Engineer: A loop tryptophan stands out in the proline-rich site on our target, a Cro/Cl family transcriptional regulator.

The target sequence is: MDLRTYLDAERGRLVKLAAAIGAHASDLSAWANKKRPVPIPFGWPIERETDGQVRRVDLFSADVIPDIWPELAQRKETA

The starting antibody Fv is: VH: QVQLQQSGPDVVRPGVSVKISCKGSGYTFTRYLMHWVKQSHAKSLEWIGVIRPRDGKTKYNQKFKGKAAITVDKSSSTAYLELARLTSEDSAIYYCASINLKDFEVYWGQGTSVTVSS VL: DIVLTQSPATLSVTPGDSVSLSCRASQTIGMYLHWYQQKSHESPRLLIKYARMLASGIPSRFSGSGSGTDFTLSINSVETEDFGMYFCQQSRSRPWTFGAGTKLELK

Predicted structure:
């Protein structure tokens, strides 16, 4: 799911996720509202701390994924 | 320890080509993207382009299309920058830089000086 | 192309001073801004990545701040080894671009 949808699904998710990934809550809100792009280093932490609900493929475009996470590009259509 | 060893300096005449090498060691060569950067005598830094060593896919700064060609030899962990039809504006220091986008880990070569003399 | 404007061009200081170097982007780049140090006759050295993250092996007297278009590199208590050129570089859009640099020199 997209990041905004995840954050809006429960009260307090913004503050909790920001703390868990080591980001400022204002930055996480700006990422979720697409006012600023998610920095690459937060891609895996967001996926991990949302238990896979917000995936790196939900945060970054398909044309950059192979350059950043080649393991995701190599999976081919297995799902 | 990670090392990027570049080929030695070149002094060349206008109109010829030069090919610069950049050999990587101490890391998994195919896990990093290889970038090339030009530093002119005015100290300005210009991004030339990038190659993905795994499959040789390249992206170039439009300014350097037709001037620069980036290639790689995975078996020797070596990247190459070829500069064509050299003019005095091509006189600069050329750096290779190996960058892991996931963590933004950056390793620089020592630089290669190219001097185009008339 | 995204233009990065660094100011001041030259900053003259005494060791022990604290300083701030500015980088301004011509359009928003989020946190995709990196800072490098380059000493005379050396390759660039990554100091700060993604605007605010200290690169591996870099002393904690270096810090970065900002997002969007306005970015700052701060050096708390400058040491003699810190003199040299400082460049910002954006990785948000191709072509990647650099600022023209700030020279940090002994007063």
């Amino acid at each position: 799911m997209d990041l905004r949808t995840y954050l809006d699904a429960e009260r307090g998710r913004l503050v909790k996720l920001a703390a868990a990934i080591g980001a400022h809550a204002s930055d996480l809100s700006a990422w979720a509202n697409k006012k600023r792009p998610v920095p690459i280093p937060f891609g895996w932490p967001i996926e991990r701390e949302t238990d896979g609900q917000v995936r790196r493929v939900d945060l970054f475009s398909a044309d950059v994924i192979p350059d950043i996470w080649p393991e995701l590009a190599q999976r081919k259509e297995t799902a | 320890q990670v090392q990027l060893q570049q080929s030695g300096p070149d002094v060349v005449r206008p109109g010829v080509s030069v090919k610069i090498s950049c050999k990587g060691s101490g890391y998994t060569f195919t896990r990093y993207l290889m970038h090339w950067v030009k530093q002119s005598h005015a100290k300005s830094l210009e991004w030339i382009g990038v190659i993905r060593p795994r499959d040789g896919k390249t992206k170039y700064n439009q300014k350097f299309k037709g001037k620069a060609a980036i290639t790689v030899d995975k078996s020797s962990s070596t990247a190459y920058l070829e500069l064509a039809r050299l003019t005095s504006e091509d006189s600069a220091i050329y750096y290779c830089a190996s960058i892991n986008l996931k963590d933004f880990e950056v390793y620089w070569g020592q630089g290669t000086s190219v001097t185009v003399s008339s | 192309d995204i233009v990065l404007t660094q100011s001041p061009a030259t900053l003259s200081v005494t060791p022990g001073d604290s300083v701030s170097l500015s980088c301004r982007a011509s359009q928003t780049i989020g946190m995709y801004l990196h800072w490098y140090q380059q000493k005379s006759h050396e390759s660039p050295r990554l100091l700060i990545k993604y605007a605010r993250m200290l690169a591996s092996g870099i002393p904690s007297r270096f810090s970065g701040s900002g997002s969007g278009t306005d970015f700052t590199l701060s050096i708390n208590s400058v040491e003699t080894e810190d003199f040299g050129m400082y460049f910002c570089q954006q990785s948000r859009s191709r072509p990647w671009t650099f600022g023209a640099g700030t020279k940090l020199e002994l007063k």

How do they meet?

Analyst: Nothing here is measured; the structures and the effects on binding are all computed. H: and L: mark the heavy and light chains, each numbered sequentially, and target residues have no prefix. The heavy chain lies against D67, I68 and that tryptophan, W69. The light chain mainly covers R36 through F42.

Engineer: What about L to A at position H:33 with Y to L at position L:50?

Analyst: H:L33 rests on D67, and L:Y50 on P41. The predicted effect is strongly negative, and no reliable pose emerges. Smaller side chains probably sacrifice packing, such as the aromatic ring against proline, though neither mutation can be singled out.

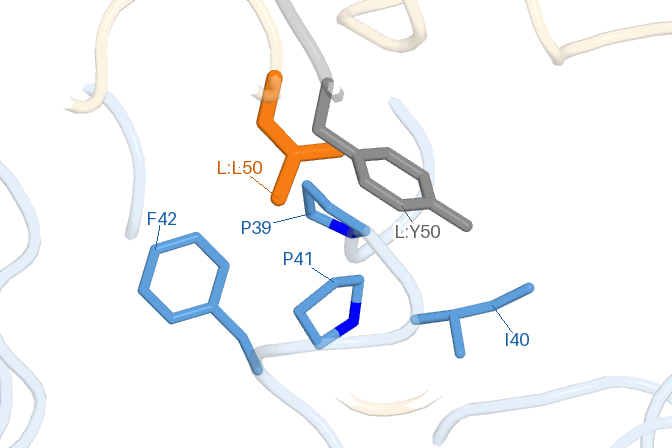
Y to L at position L:50, with the old side chain gray, the new one orange, and target residues P39 through F42 blue. Here and below, any dashes link polar atoms that lie close in one sampled model; the text follows the consensus of the predictions, so the two can differ.

Engineer: And R to S at position H:54 with K to E at position H:102?

Analyst: H:R54 grazes Q74, while H:K102 lies against W69. Predicted affinity rises, making this the best design so far. H:S54 has no lasting contact, but H:E102 both packs against W69 and hydrogen-bonds to it. The pose shifts: H:R52 reaches P66, L:M31 reaches P41, and L:Y32 leaves P37 and V38. A carboxylate suits tryptophan's ring NH, which may explain the gain, but either mutation could contribute.

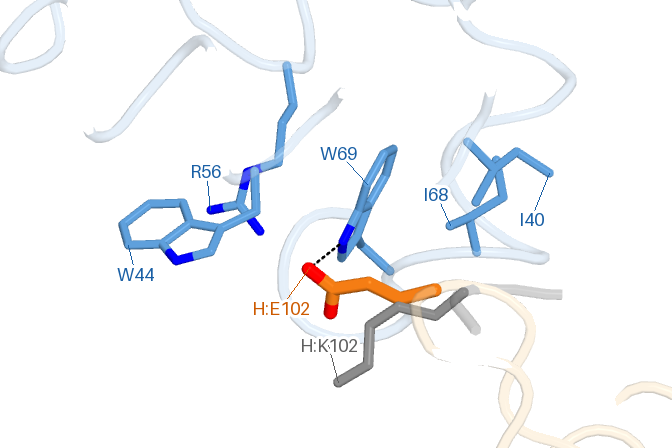
K to E at position H:102, with target residues I40, W44, R56, I68 and W69.

Engineer: From there, T to R at position H:30 and R to M at position L:94?

Analyst: H:T30 brushes P70, and L:R94 forms a salt bridge with D67. This is a much poorer predicted binder, so both are dropped. H:R30 still only brushes P70, and L:M94 has no stable partner. Losing a positive charge beside D67 is a plausible cause.

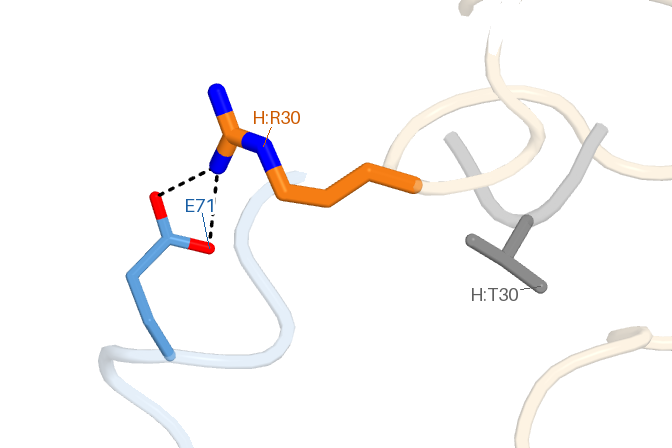
T to R at position H:30 near E71, with the old binder laid onto the new pose.

Engineer: What does N to L at position H:100 do?

Analyst: H:N100 just reaches I68. The mutation is computed to be favorable and is kept. The leucine makes no persistent contact, but L:Y32 regains P37 and V38 while L:M31 loses P41. The benefit may be indirect, through the shape of CDR-H3.

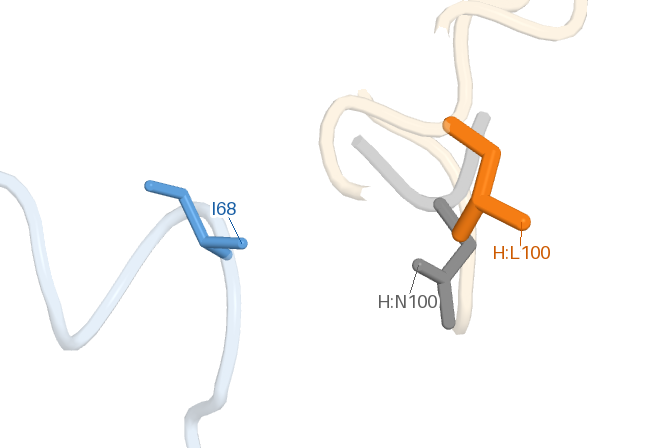
N to L at position H:100, with target residue I68.

Engineer: And L to R at position H:100?

Analyst: That leucine has no regular partner on the target. Predicted affinity is higher with arginine, which replaces it. H:R100 has no regular partner either. L:M31 picks up P41 and F42, L:Y32 releases P37 and V38 again, and H:E102 comes near the like-charged E71. Arginine might offset that negative charge, but the contacts give no clear explanation.

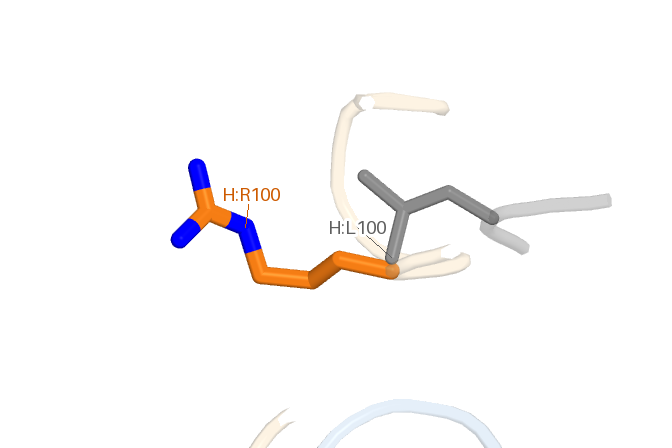
L to R at position H:100, with no target residue close enough to draw.

Engineer: Suppose we combine R to H at position H:52, L to A at position H:101, and Y to N at positions L:32 and L:50.

Analyst: H:R52 touches P66 and pairs with D67, and H:L101 covers D67 and I68. L:Y32 packs against I40 and hydrogen-bonds to its backbone, while L:Y50 meets I40 and P41. Predicted affinity falls steeply, and the design is set aside. Its pose is uncertain, probably because both halves of the interface lose side-chain bulk at once.

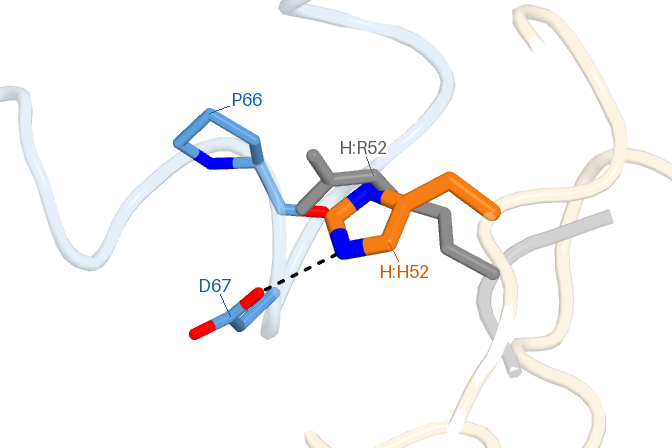
R to H at position H:52, with target residues P66 and D67.

Engineer: How about V to A at position H:106?

Analyst: H:V106 makes no consistent contact. Predicted affinity is about the same, so valine stays. Alanine is equally uninvolved, though H:R52 gains P70 and L:M31 loses F42. The size difference seems to matter little here.

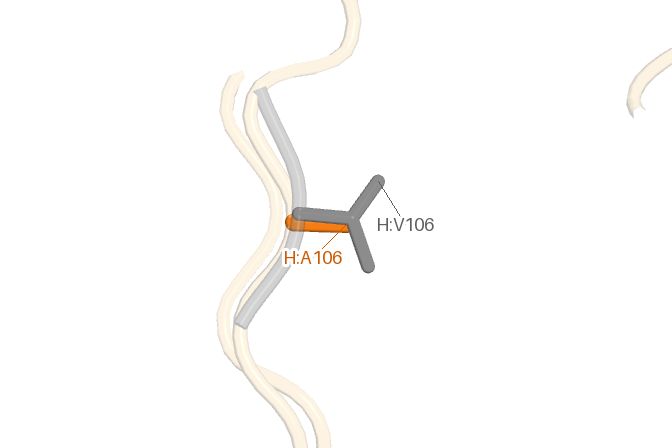
V to A at position H:106, with no target residue within drawing range.

Engineer: And S to N at position L:93?

Analyst: H-bonds and packing with the target do not steadily involve L:S93. The predicted effect is neutral, and serine remains. Asparagine finds no partner either, which likely explains the indifference.

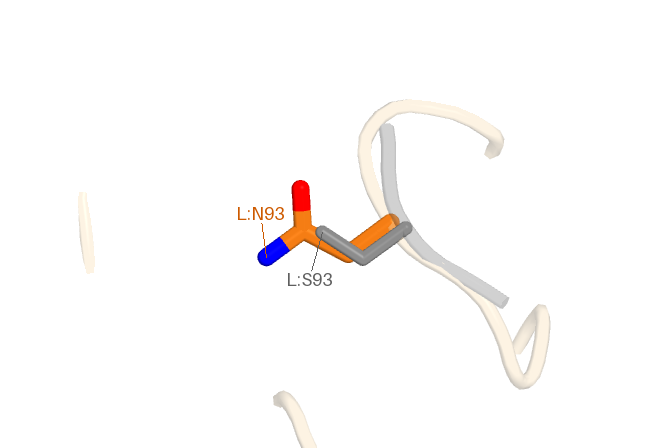
S to N at position L:93, with no target residue near enough to show.

Engineer: What about L to Y at position H:33, D to E at position H:55, L to I at position H:101 and Y to T at position L:32?

Analyst: Both leucines meet D67, and H:L101 also meets I68. L:Y32 holds I40, while H:D55 has no settled contact. The set is computed to be highly unfavorable and is discarded. No dependable pose results. Threonine may be too short to reach the I40 backbone, and the leucine replacements may fit poorly around D67.

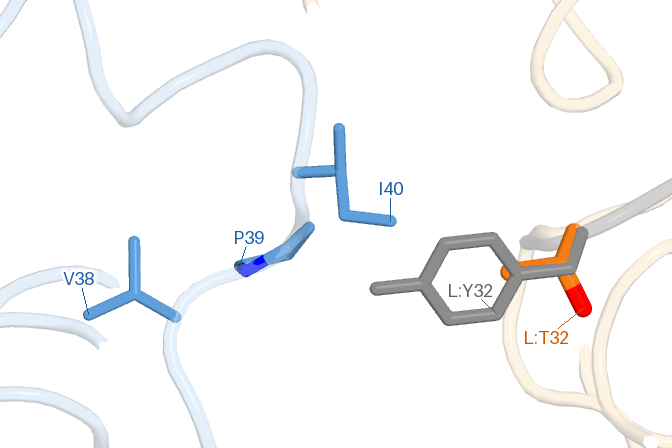
Y to T at position L:32 beside V38, P39 and I40, with the variant laid onto the earlier design's pose.

Engineer: Take T to E at position H:30, R to S at position H:31, R to F at position H:52 and E to W at position H:102.

Analyst: H:T30 skims P70, and H:R31 skims P70 and E71. H:R52 engages P66 and D67, and H:E102 bonds to W69. Predicted affinity is far lower, so nothing is kept. The pose is unresolved, but phenylalanine cannot form a salt bridge and tryptophan cannot stand in for a carboxylate, so those losses may contribute.

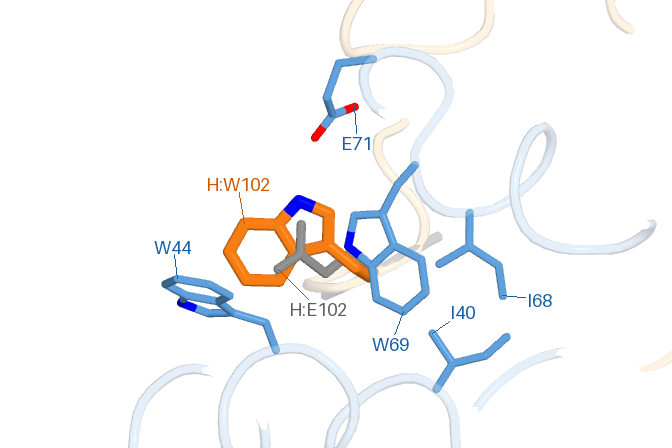
E to W at position H:102, with target residues I40, W44, I68, W69 and E71.

Engineer: What of T to K at position H:30, R to E at position H:52, E to D at position H:102 and R to H at position L:94?

Analyst: Both arginines pair with D67, H:E102 bonds to W69, and H:T30 lightly touches P70. The predicted effect is very negative, and the best design so far stands. There is no trustworthy pose. Glutamate could repel D67, and the shorter aspartate might miss W69.

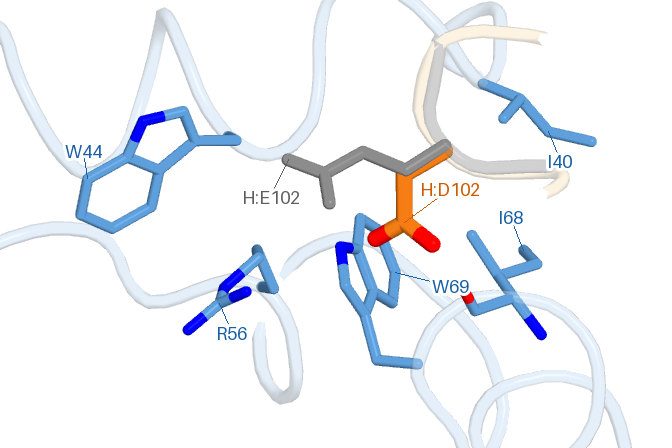
E to D at position H:102 near W44, R56 and W69, with the variant laid onto the earlier design's pose.

Engineer: And R to F at position H:52, E to M at position H:102, Y to V at position L:32 and R to Q at position L:94?

Analyst: The old residues supply salt bridges to D67 and hydrogen bonds to W69 and the I40 backbone. This design is a far poorer predicted binder and is dropped. In a shifted pose, H:F52 lies against P70, E71 and Q74, H:M102 against W44, and L:V32 against I40 and I68. L:Q94 has no firm contact, and H:L33 and H:L101 leave D67. The new packing, even with fresh hydrogen bonds elsewhere, apparently cannot replace what is lost.

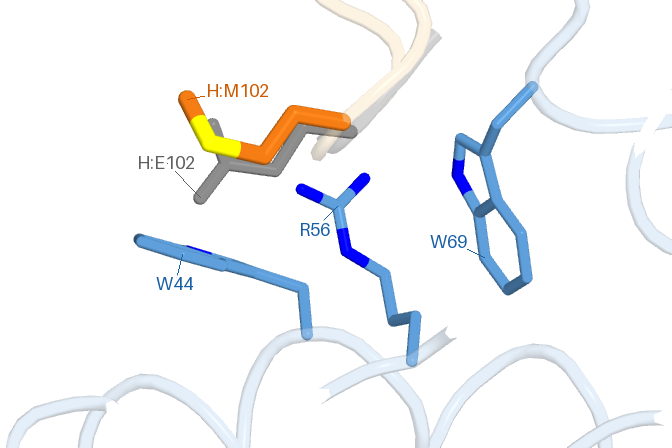
E to M at position H:102 near W44, R56 and W69, with the old binder laid onto the new pose.

Engineer: What does Y to H at position L:32 do alone?

Analyst: The tyrosine rests on I40 and bonds to its backbone. Predicted affinity falls, so tyrosine stays. Histidine packs against P39 and I40 but lacks the hydrogen bond, suggesting that the reach of tyrosine's hydroxyl matters.

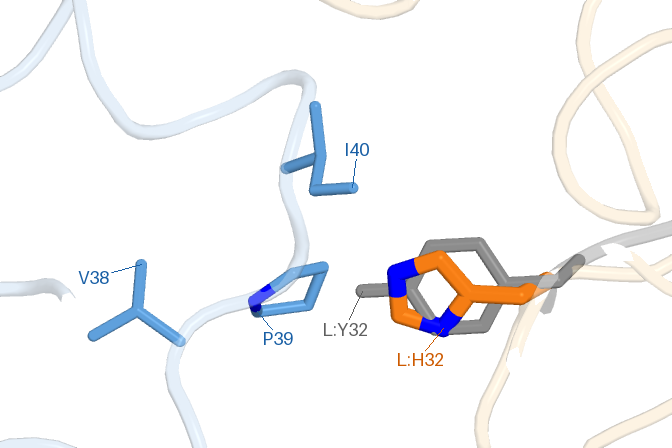
Y to H at position L:32, with target residues V38, P39 and I40.

Engineer: Consider S to T at position H:54, V to A at position H:106, R to Y at position L:52 and R to Q at position L:92.

Analyst: None of those residues holds a stable contact at this stage. The combination is computed to be favorable and becomes the best design so far. H:T54 grazes P70, L:Y52 grazes F42, and the other two remain uninvolved. Elsewhere, H:R100 gains a salt bridge to E71. That may be the benefit, but no single mutation can be credited, and the alanine alone is neutral.

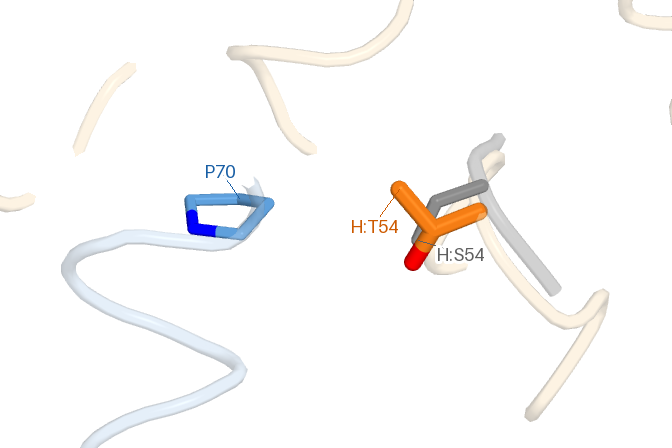
S to T at position H:54, with target residue P70.

Engineer: And R to H at position H:31, L to Q at position H:101, Y to D at position L:50 and Y to S at position L:52?

Analyst: H:R31 now forms a salt bridge with E71, H:L101 covers D67 and I68, L:Y50 rests on P41, and L:Y52 brushes F42. Predicted affinity falls sharply, and none is retained. No credible pose appears. Polar replacements probably suit I68 and P41 poorly, and histidine may lose the pairing with E71.

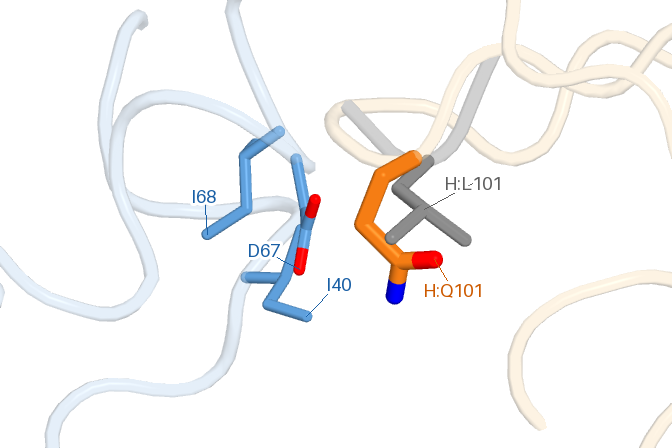
L to Q at position H:101 near I40, D67 and I68, with the variant laid onto the earlier design's pose.

Engineer: Which design is best overall?

Analyst: The one carrying H:T54, H:R100, H:E102, H:A106, L:Y52 and L:Q92. It is a far better predicted binder than the start, with a confidently modelled interface.

Its sequence is: VH: QVQLQQSGPDVVRPGVSVKISCKGSGYTFTRYLMHWVKQSHAKSLEWIGVIRPTDGKTKYNQKFKGKAAITVDKSSSTAYLELARLTSEDSAIYYCASIRLEDFEAYWGQGTSVTVSS VL: DIVLTQSPATLSVTPGDSVSLSCRASQTIGMYLHWYQQKSHESPRLLIKYAYMLASGIPSRFSGSGSGTDFTLSINSVETEDFGMYFCQQSQSRPWTFGAGTKLELK

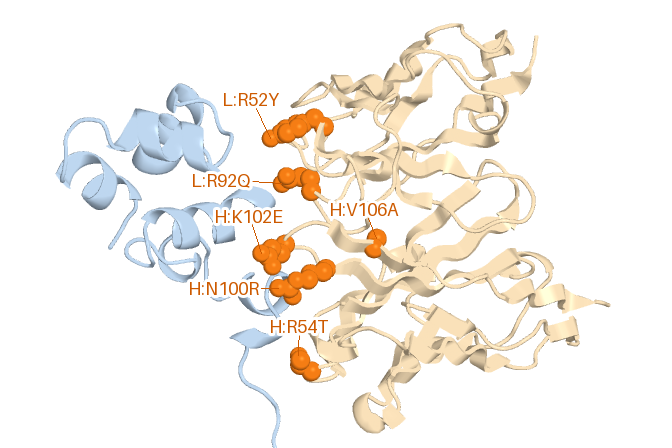
The whole final complex, with the target pale blue, the binder pale orange, and side chains that differ from the start as orange spheres.

Engineer: So what does this target want from a binder?

Analyst: The predictions favor arginines facing its acids: H:R52 at D67, and H:R31 and H:R100 at E71. L:R94 also looks worth keeping, though its bridge to D67 appears only in some models. They favor leucines at H:33 and H:101 against the D67 and I68 patch, and a hydrogen-bond acceptor, H:E102, at W69. Along P39 through F42, they favor L:Y32 bonding to the I40 backbone, with L:Y50, L:M31 and L:M53 providing aromatic and nonpolar packing around P41.

They disfavor histidine at L:32, shrinking the packing residues or making them polar, and trading the charged partners of D67 and W69 for hydrophobic bulk. Apart from that histidine, these cautions rest on combined mutations, so they apply more firmly to the groups than to any one position.